Mutating a nanobody against a Rhipicephalus salivary lipocalin

The target is a putative group I salivary lipocalin from Rhipicephalus.

Target sequence, possibly one domain of the protein: MRAEALFVVFVFFVDVRGAPLKDLIDALNTTRPIWLYKQSYEHSPEAVGRTCVYWNKKDLSSSSYVFDYTFKQKGHYHTDQKTQAELSNMSGAGIMDVTYKREKVEPTQVYYTLDKWSPNEKCFILTRNVNGYYACDLYVWDENAKPGAHGTCDARYKEICGEGPTVFSEDECK

Starting nanobody, numbered sequentially along the chain: DVQLQASGGGSVQAGGSLRLSCVASQNILLFEFMGWYRQVPGSQRERVALILGGLTGYAGSVEGRFTISRDNAKNSIYLQMNNLKPEDSAVYYCRAGSGRSYWGQGTQVTVSS

Computed backbone of the complex, before any changes:
């Protein structure tokens, strides 16, 4: 019953409409790093073991976000410059449609819904649907990328995606 | 590798209805994203409807009039378009995928006053 209870609670508590596009634009509007703090899923075999993942804004409009995508893997930092994202409003929800570069293959399209933006805690949650589950990324602005600074986002993340590996560490990443 | 075949376009009078279909060459349960786009000549493609997991969403200009749906048994994605307006006239495209994203061929919708 543990798996059934977890699944049922997830389905009954989750509001899947998403937060508005204005909140998404506000969440992206910083010149400092936006750190991936928690992630409830693995993107691909290529991405296994990535840590210290962050975005640096290069351009932001009401319909477009361009950022440098940086991560650490096997002890080395990698940066994909000018990663393109399209922002849109769909039934009142902020949608972020990212084209990630991949080595030797076609780029990967990832479609996010903004679940939550906390302007006070400078944190936000992007969701996907992976294999029938809500999958979450918890992002935190650089100045709040530390334990205890984003409690409402932590609580919401746990509510909709449960526990996931923390992919950020001050000792390793800063 | 994935083929998407869109069909069901045509001409109707304002207030009429059309149903677009998009048949996929693989199991649509594998898709993370399914959506319909439209384009008038000289403009960028506009997303009008999406399914993103269990979520459906619509552009404000079509909300309440258009319904996106799927039939997993037929590997098909649909767009039911009701109360059509002349500004809905466009070439409509389906798009779907997981990671890699694929486009269907366009199907013309023409709504006369």
């Amino acid at each position: 019953m543990r798996a059934e209870a977890l699944f049922v609670v997830f389905v009954f508590f989750v509001d899947v409409r998403g937060a508005p596009l204005k909140d998404l634009i506000d969440a992206l509007n910083t010149t400092r790093p936006i750190w991936l703090y928690k992630q409830s899923y693995e993107h691909s075999p290529e991405a296994v073991g990535r840590t210290c993942v962050y975005w640096n804004k290069k351009d932001l409009s009401s319909s477009s976000y361009v950022f440098d995508y940086t991560f650490k893997q096997k002890g080395h930092y990698h940066t994909d410059q000018k990663t393109q994202a399209e922002l849109s409003n769909m039934s009142g929800a902020g949608i972020m449609d990212v084209t990630y570069k991949r080595e030797k293959v076609e780029p990967t399209q990832v479609y996010y819904t903004l679940d939550k933006w906390s302007p006070n805690e400078k944190c936000f949650i992007l969701t996907r649907n992976v294999n029938g589950y809500y999958a979450c990324d918890l992002y935190v602005w650089d100045e709040n990328a530390k334990p205890g600074a984003h409690g409402t986002c932590d609580a919401r993340y746990k509510e909709i995606c449960g526990e996931g590996p923390t992919v950020f560490s001050e000792d390793e990443c800063k | 590798d994935v083929q998407l075949q869109a069909s069901g376009g045509g001409s109707v009078q304002a207030g009429g209805s059309l149903r677009l279909s998009c048949v996929a060459s693989q199991n649509i349960l594998l898709f993370e994203f399914m959506g319909w786009y439209r384009q008038v000549p000289g403009s960028q493609r506009e997303r009008v409807a999406l399914i993103l997991g269990g979520l459906t969403g619509y552009a404000g200009s079509v909300e309440g009039r258009f319904t996106i749906s799927r039939d997993n048994a037929k590997n098909s994605i649909y767009l039911q378009m009701n109360n059509l307006k002349p500004e809905d006239s466009a070439v409509y495209y389906c798009r779907a995928g997981s990671g890699r994203s694929y486009w269907g061929q366009g199907t013309q919708v023409t709504v006369s006053s």

All structures and outcomes here are computed predictions of the interface, not measurements.

In round 1, where does the G99D/S101R variant stand against the baseline, the starting nanobody, in binding the target?

Prediction: Behind it. In the binder's CDR3, D99 keeps glycine's backbone hydrogen bond to target Q109 and adds contact with target T108. R101 still rests on Q109, but trades serine's hydrogen bond to target Y111 for a salt bridge to target D97. The pose shifts: binder R47 gains a salt bridge to target E86, binder E32 loses its own to target R128, and binder E63 loses its hydrogen bond to target S91. The losses may outweigh the new charge pairs, though neither mutation can be singled out.

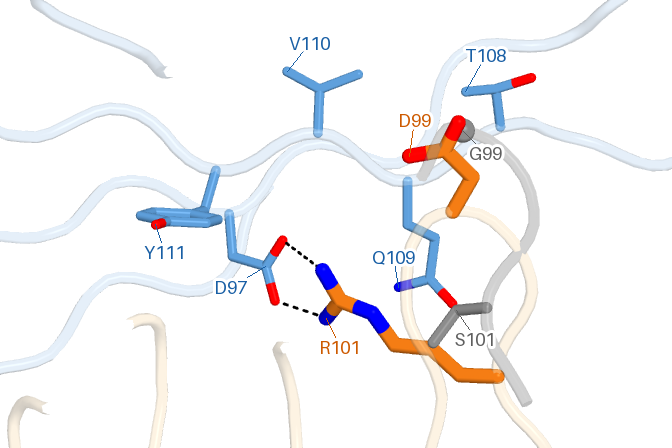
G99D/S101R, with old side chains in gray, new ones in orange, and target D97, T108, Q109, V110 and Y111 in blue. Each close-up shows one of several predicted models, with close polar atoms joined by dashes; the text follows the consensus of the predictions, so the two can differ.

True or false for round 2: relative to the baseline, G99Y would favor binding.

Prediction: False; it would strongly disfavor binding. The tyrosine lies against target R102 and hydrogen bonds to it, but the backbone bond to target Q109 disappears. Making room for the ring may pull CDR3 off that target strand.

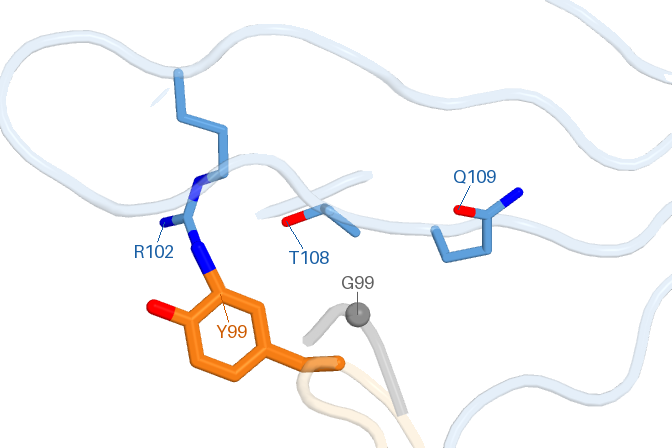
G99Y beside target R102, T108 and Q109.

Can you tell me whether G99A, in round 3, improves or worsens binding?

Prediction: It worsens it. Alanine preserves the backbone bond to target Q109, but nearby binder S101 loses its hydrogen bond to target Y111. Even a methyl group seems enough to disturb this loop.

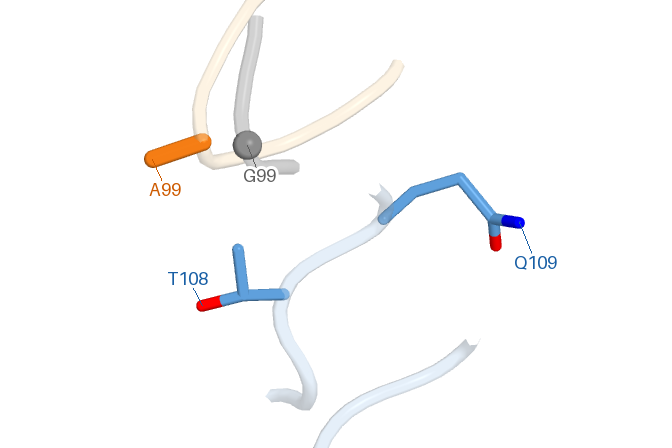
G99A beside target T108 and Q109.

What does T56I/R100K do to the strength of the complex in round 4?

Prediction: It strengthens it, and the pair enters the baseline. Binder position 56, in CDR2, only grazes target S91 as either threonine or isoleucine. In CDR3, R100 brushes target E106, while K100 has no consistent partner in this model. These contacts do not explain the gain, and neither mutation is tested alone.

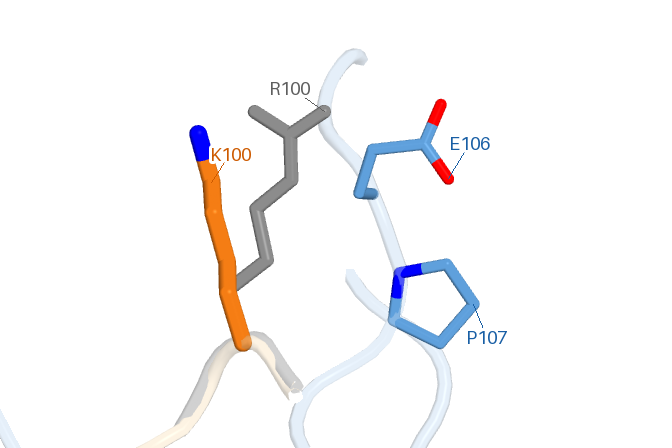
R100K near target E106 and P107.

In round 5, does G99E make the nanobody a weaker binder?

Prediction: Yes, much weaker. Glutamate retains the backbone bond to target Q109 and adds contact with target T108, so no lost contact accounts for the drop. Glycine can adopt backbone angles that strain other residues, and this loop may depend on that freedom.

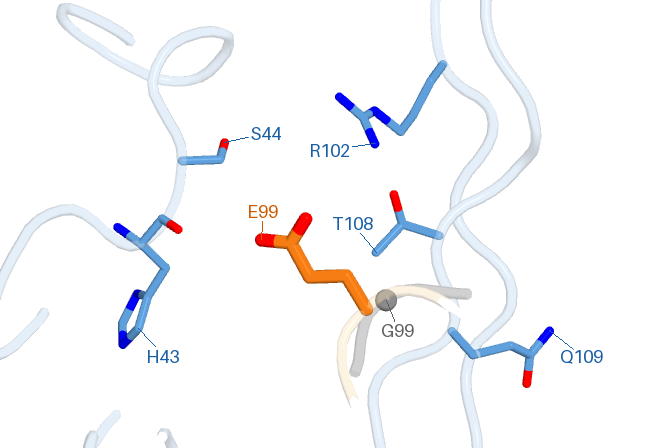
G99E with target H43, S44, R102, T108 and Q109.

Where does the L52Y variant of round 6 stand relative to the baseline?

Prediction: Far behind. Binder L52, in CDR2, sits against the ring of target Y111. With tyrosine there, the nanobody cannot be placed reliably on the target, so its new contacts are unknown. A larger, stiffer side chain with a polar tip may not fit where leucine does.

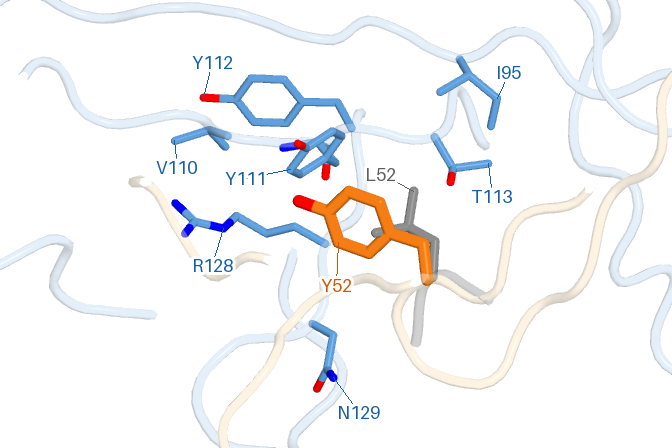
L52Y overlaid on the earlier design's pose, among target residues including I95, Y111, T113 and N129.

True or false for round 7: G54Y would favor binding over the baseline.

Prediction: False; binding would be about the same, and glycine stays. G54, in CDR2, has no lasting target contact, whereas tyrosine reaches target Y134. Binder E32 gains a backbone hydrogen bond with target N129, binder F33 meets target Q109, and binder Y37 hydrogen bonds to target Y111. Meanwhile binder L50 leaves target M90 and binder S101 loses its bond to Y111. Gains and losses appear to cancel.

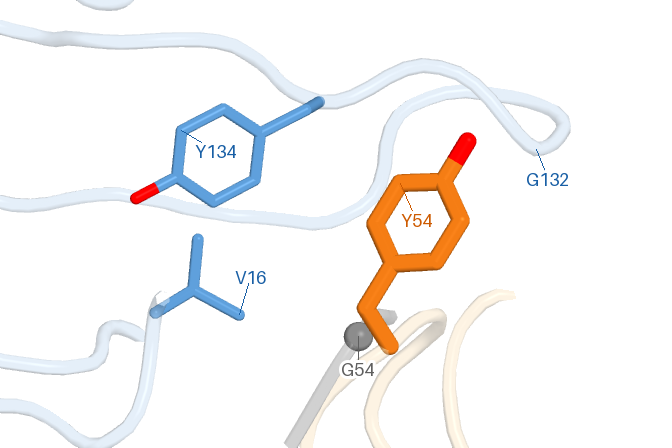
G54Y with target V16, G132 and Y134.

Can you tell me whether Y58S improves or worsens binding in round 8?

Prediction: It worsens it. This CDR2 position keeps its backbone hydrogen bonds with target S91, but binder E63 loses both its hydrogen bond and its packing there. New contacts from binder L55 to target I95 and binder A59 to target M90 apparently do not compensate. The tyrosine ring may help shape the binder around the target's S91 loop.

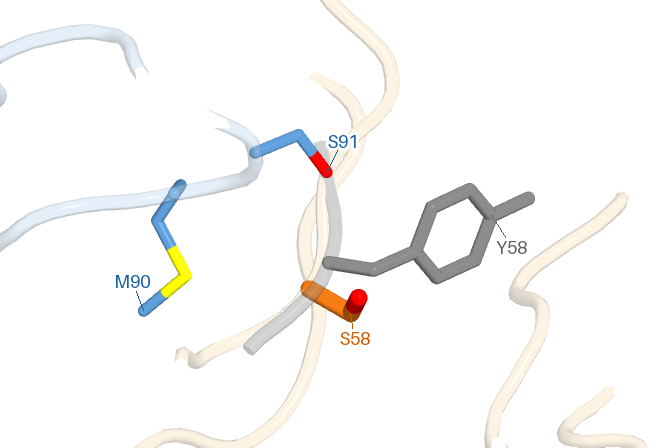
Y58S beside target M90 and S91.

What does L52Y/G99Y do to the strength of the complex in round 9?

Prediction: It weakens it greatly. In the baseline, binder L52 leans on target Y111 and binder G99 pairs with the backbone of target Q109. The variant has no dependable pose from which to read contacts. Each mutation is very unfavorable alone, and neither rescues the other.

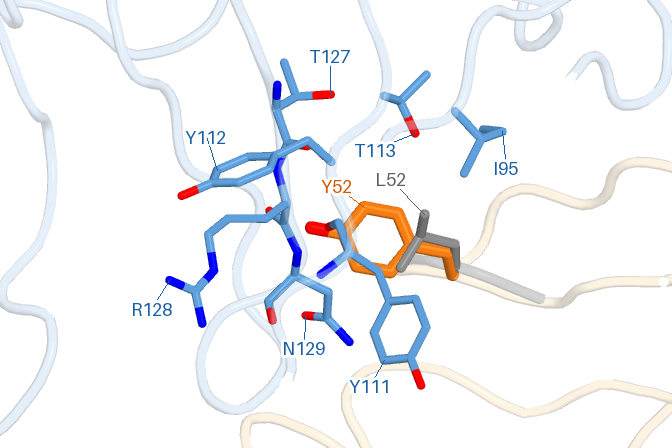
L52Y from the double mutant, overlaid on the earlier design's pose near target I95, Y111, T113, R128 and N129.

In round 10, does S101T make the nanobody a weaker binder?

Prediction: No, a stronger one, and S101T joins the baseline. Serine at this CDR3 position touches target Q109 and hydrogen bonds to target Y111; threonine instead packs against Y111. Its extra methyl group may suit the aromatic surface well enough to repay the lost hydrogen bond.

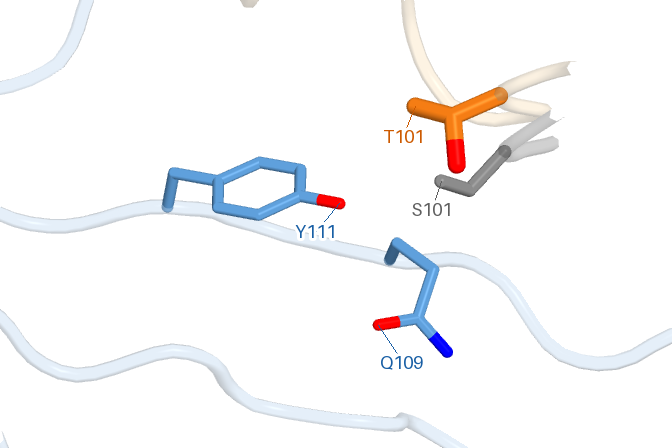
S101T beside target Q109 and Y111.

Would you tell me where the F33H variant of round 11 stands against the baseline?

Prediction: Far behind. Both rings at this CDR1 position contact target Y111, but the surroundings rearrange. Binder Y37 and L50 gain a hydrogen bond and packing, respectively, with Y111, and binder R95 forms a salt bridge with target D97. However, L50 loses target M90 and binder T101 loses Y111. The smaller, more polar histidine is probably a poorer partner in this hydrophobic cluster.

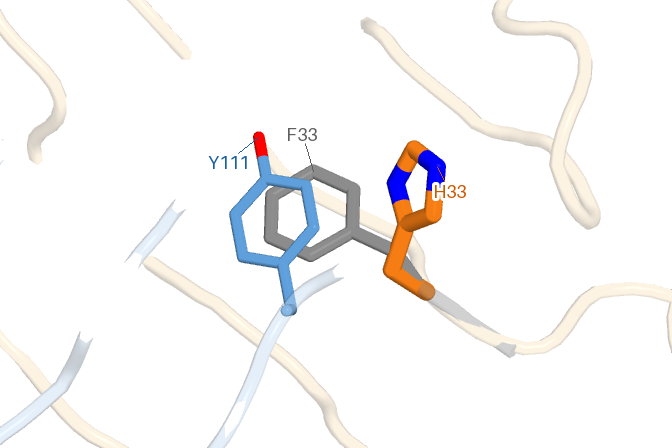
F33H beside target Y111.

True or false for round 12: compared with the baseline, G53S would favor binding.

Prediction: False; it would disfavor binding. G53, in CDR2, only skims target N129. Serine makes fuller contact with it, but binder L55 comes away from target T113. The added side chain may nudge the loop out of a better arrangement.

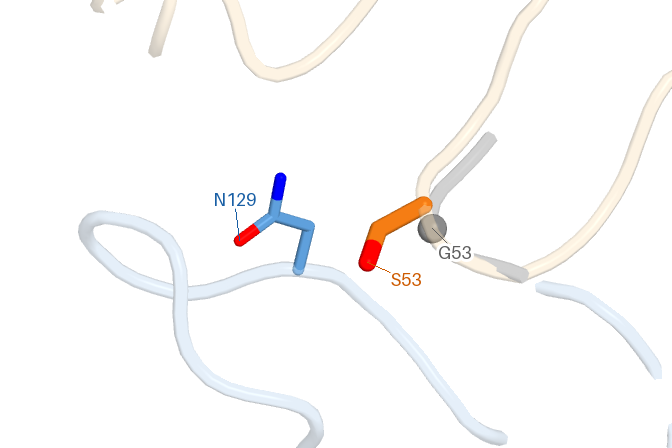
G53S beside target N129.

In round 13, does E32T improve or worsen binding?

Prediction: It worsens it sharply. Binder E32, in CDR1, forms a salt bridge with target R128 and lies against target N129. Threonine is shorter and uncharged, and the variant's placement is too uncertain to give contacts. This suggests that the charge pair helps anchor the nanobody.

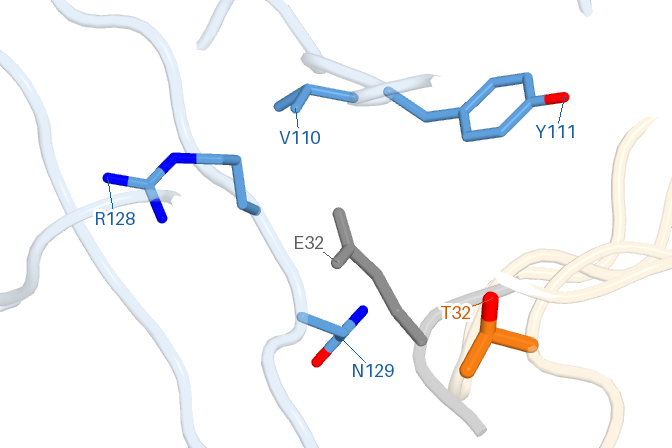
E32T with target V110, Y111, R128 and N129.

What does L50I/T101I do to the strength of the complex in round 14?

Prediction: It weakens it greatly. In CDR2, I50 touches target M90 and I95 just as leucine does. In CDR3, I101 rests on target Q109, where threonine rested on target Y111. Leaving Y111 could be costly, as could branching closer to the backbone at position 50, but the two effects cannot be separated.

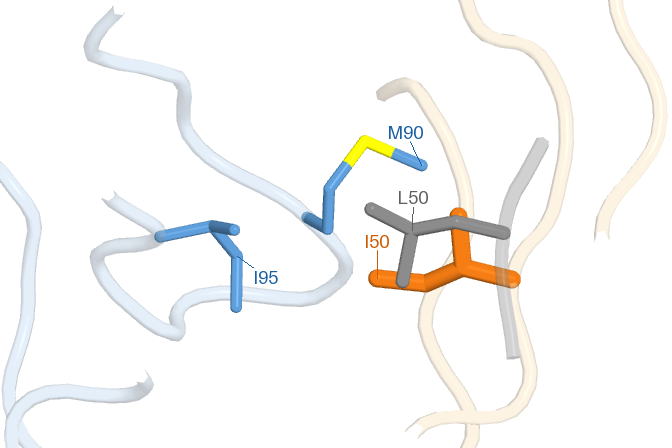
L50I beside target M90 and I95.

Does G99Q, in round 15, make the nanobody a weaker binder?

Prediction: Yes, weaker. The backbone bond to target Q109 survives, while over in CDR2, binder L55 loses contact with target T113. Small, aromatic, acidic and neutral polar replacements all fare worse than glycine, which points to a need for its flexibility or minimal size.

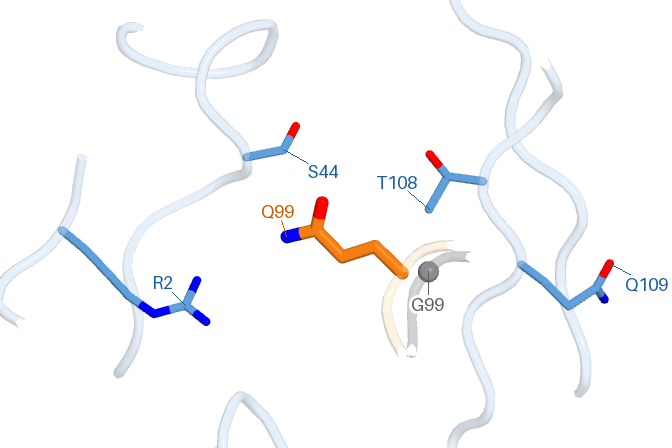
G99Q with target R2, S44, T108 and Q109.

In round 16, where does the L29A variant stand relative to the baseline?

Prediction: Ahead of it, so L29A is carried forward. Neither leucine nor alanine at this CDR1 position makes sustained contact with the target, so contacts offer no explanation. An indirect effect on the loop carrying binder E32 and F33 is one possibility.

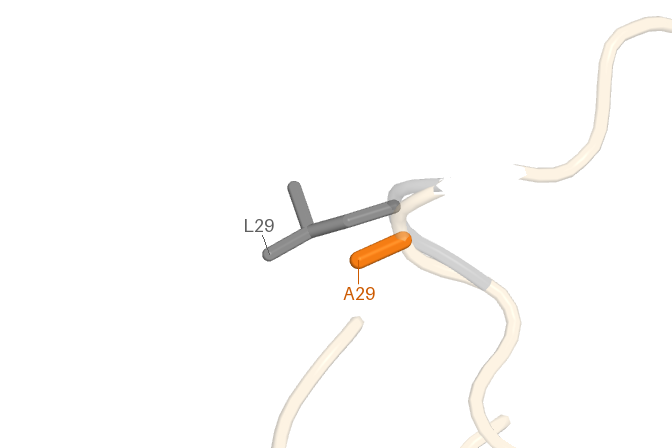
L29A, with no target residue close enough to be drawn.

True or false for round 17: relative to the baseline, G57T would favor binding.

Prediction: False; it would strongly disfavor binding. G57, in CDR2, lightly touches target M90 and S91, and threonine presses against both. Binder R47 gains a salt bridge to target E86, but binder L55 loses target A93 and binder T101 loses target Y111. Extra bulk here may act as a wedge, loosening packing elsewhere.

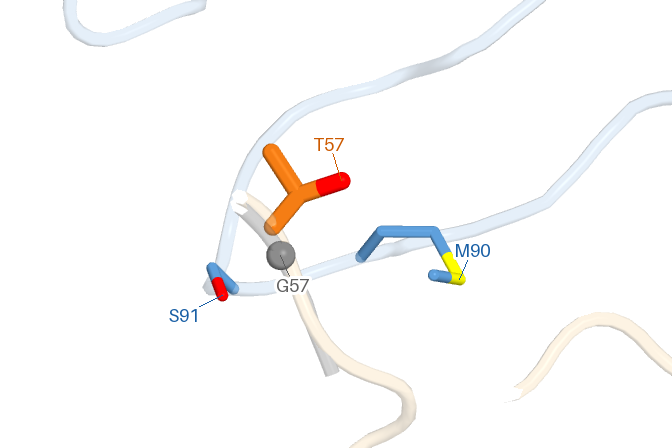
G57T beside target M90 and S91.

Can you tell me whether L52W/G99S, in round 18, improves or worsens binding?

Prediction: It worsens it greatly. W52 keeps leucine's contact with target Y111, reaches target V16 and I95, and hydrogen bonds to target T113. S99 keeps the backbone bond to target Q109 and adds contact with target T108. The pose shifts, bringing salt bridges from binder R47 and R95 to target E86 and D97, respectively, and a backbone hydrogen bond between binder G53 and target N129. Binder E32, however, loses target R128 and N129, and binder L55 loses target A93. As in round 1, displacing E32 may cost more than the new contacts return, though neither mutation is isolated.

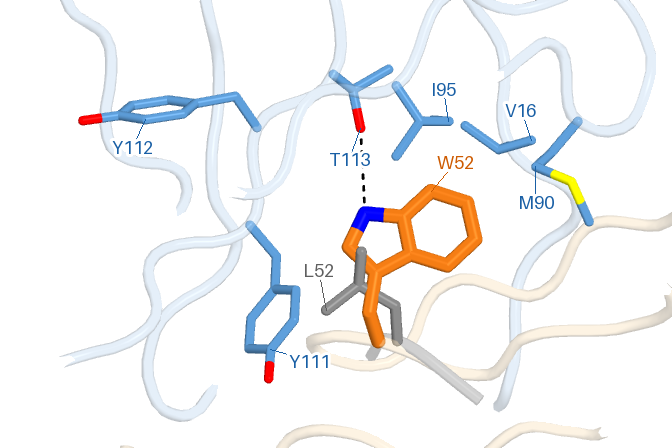
L52W with target V16, M90, I95, Y111, Y112 and T113.

The best design overall carries L29A/T56I/R100K/S101T. It is predicted to bind far better than the starting nanobody, with a confidently modelled interface.

Final sequence: DVQLQASGGGSVQAGGSLRLSCVASQNIALFEFMGWYRQVPGSQRERVALILGGLIGYAGSVEGRFTISRDNAKNSIYLQMNNLKPEDSAVYYCRAGSGKTYWGQGTQVTVSS

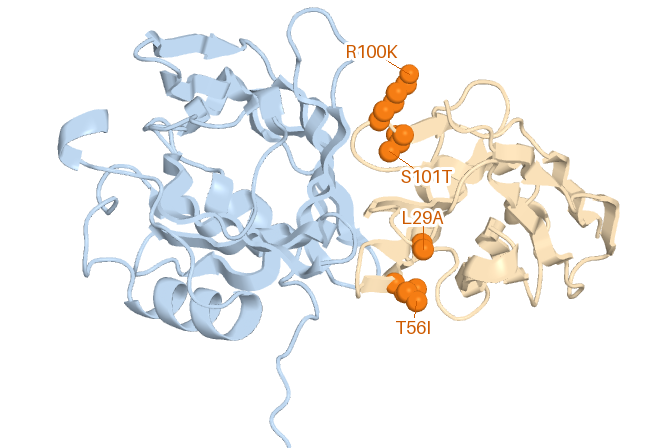
The whole final complex, with the target in pale blue, the binder in pale orange and the side chains that differ from the start as orange spheres.

What, then, does this target want from a binder?

The predictions favor hydrophobic side chains of closely matched shape on the target's strands. Binder F33, L52 and T101 gather around target Y111, to which binder R95 adds a hydrogen bond. Phenylalanine is preferred to histidine at 33, leucine to tyrosine at 52, and threonine to serine at 101. Binder leucines extend the patch, L50 over target M90 and I95, and L55 over target A93 and T113.

Around this patch, the predictions favor an acidic binder E32 facing target R128. The best model also keeps two charged framework residues that are never mutated: binder R47, which engages target S88, M90 and D97, and binder E63, which joins binder Y58 at target S91. Binder K100 forms a salt bridge with target E106 in the final model, although not when first introduced. A29 and I56 belong to the favored design without a clear contact role.

The predictions also favor glycine at binder positions 53, 57 and 99, the last pairing its backbone with target Q109. They argue against adding side chains at those sites, placing a large ring at 52, or trimming Y58 to serine, and against pursuing extra contacts at the expense of the E32 salt bridge or the packing around target Y111.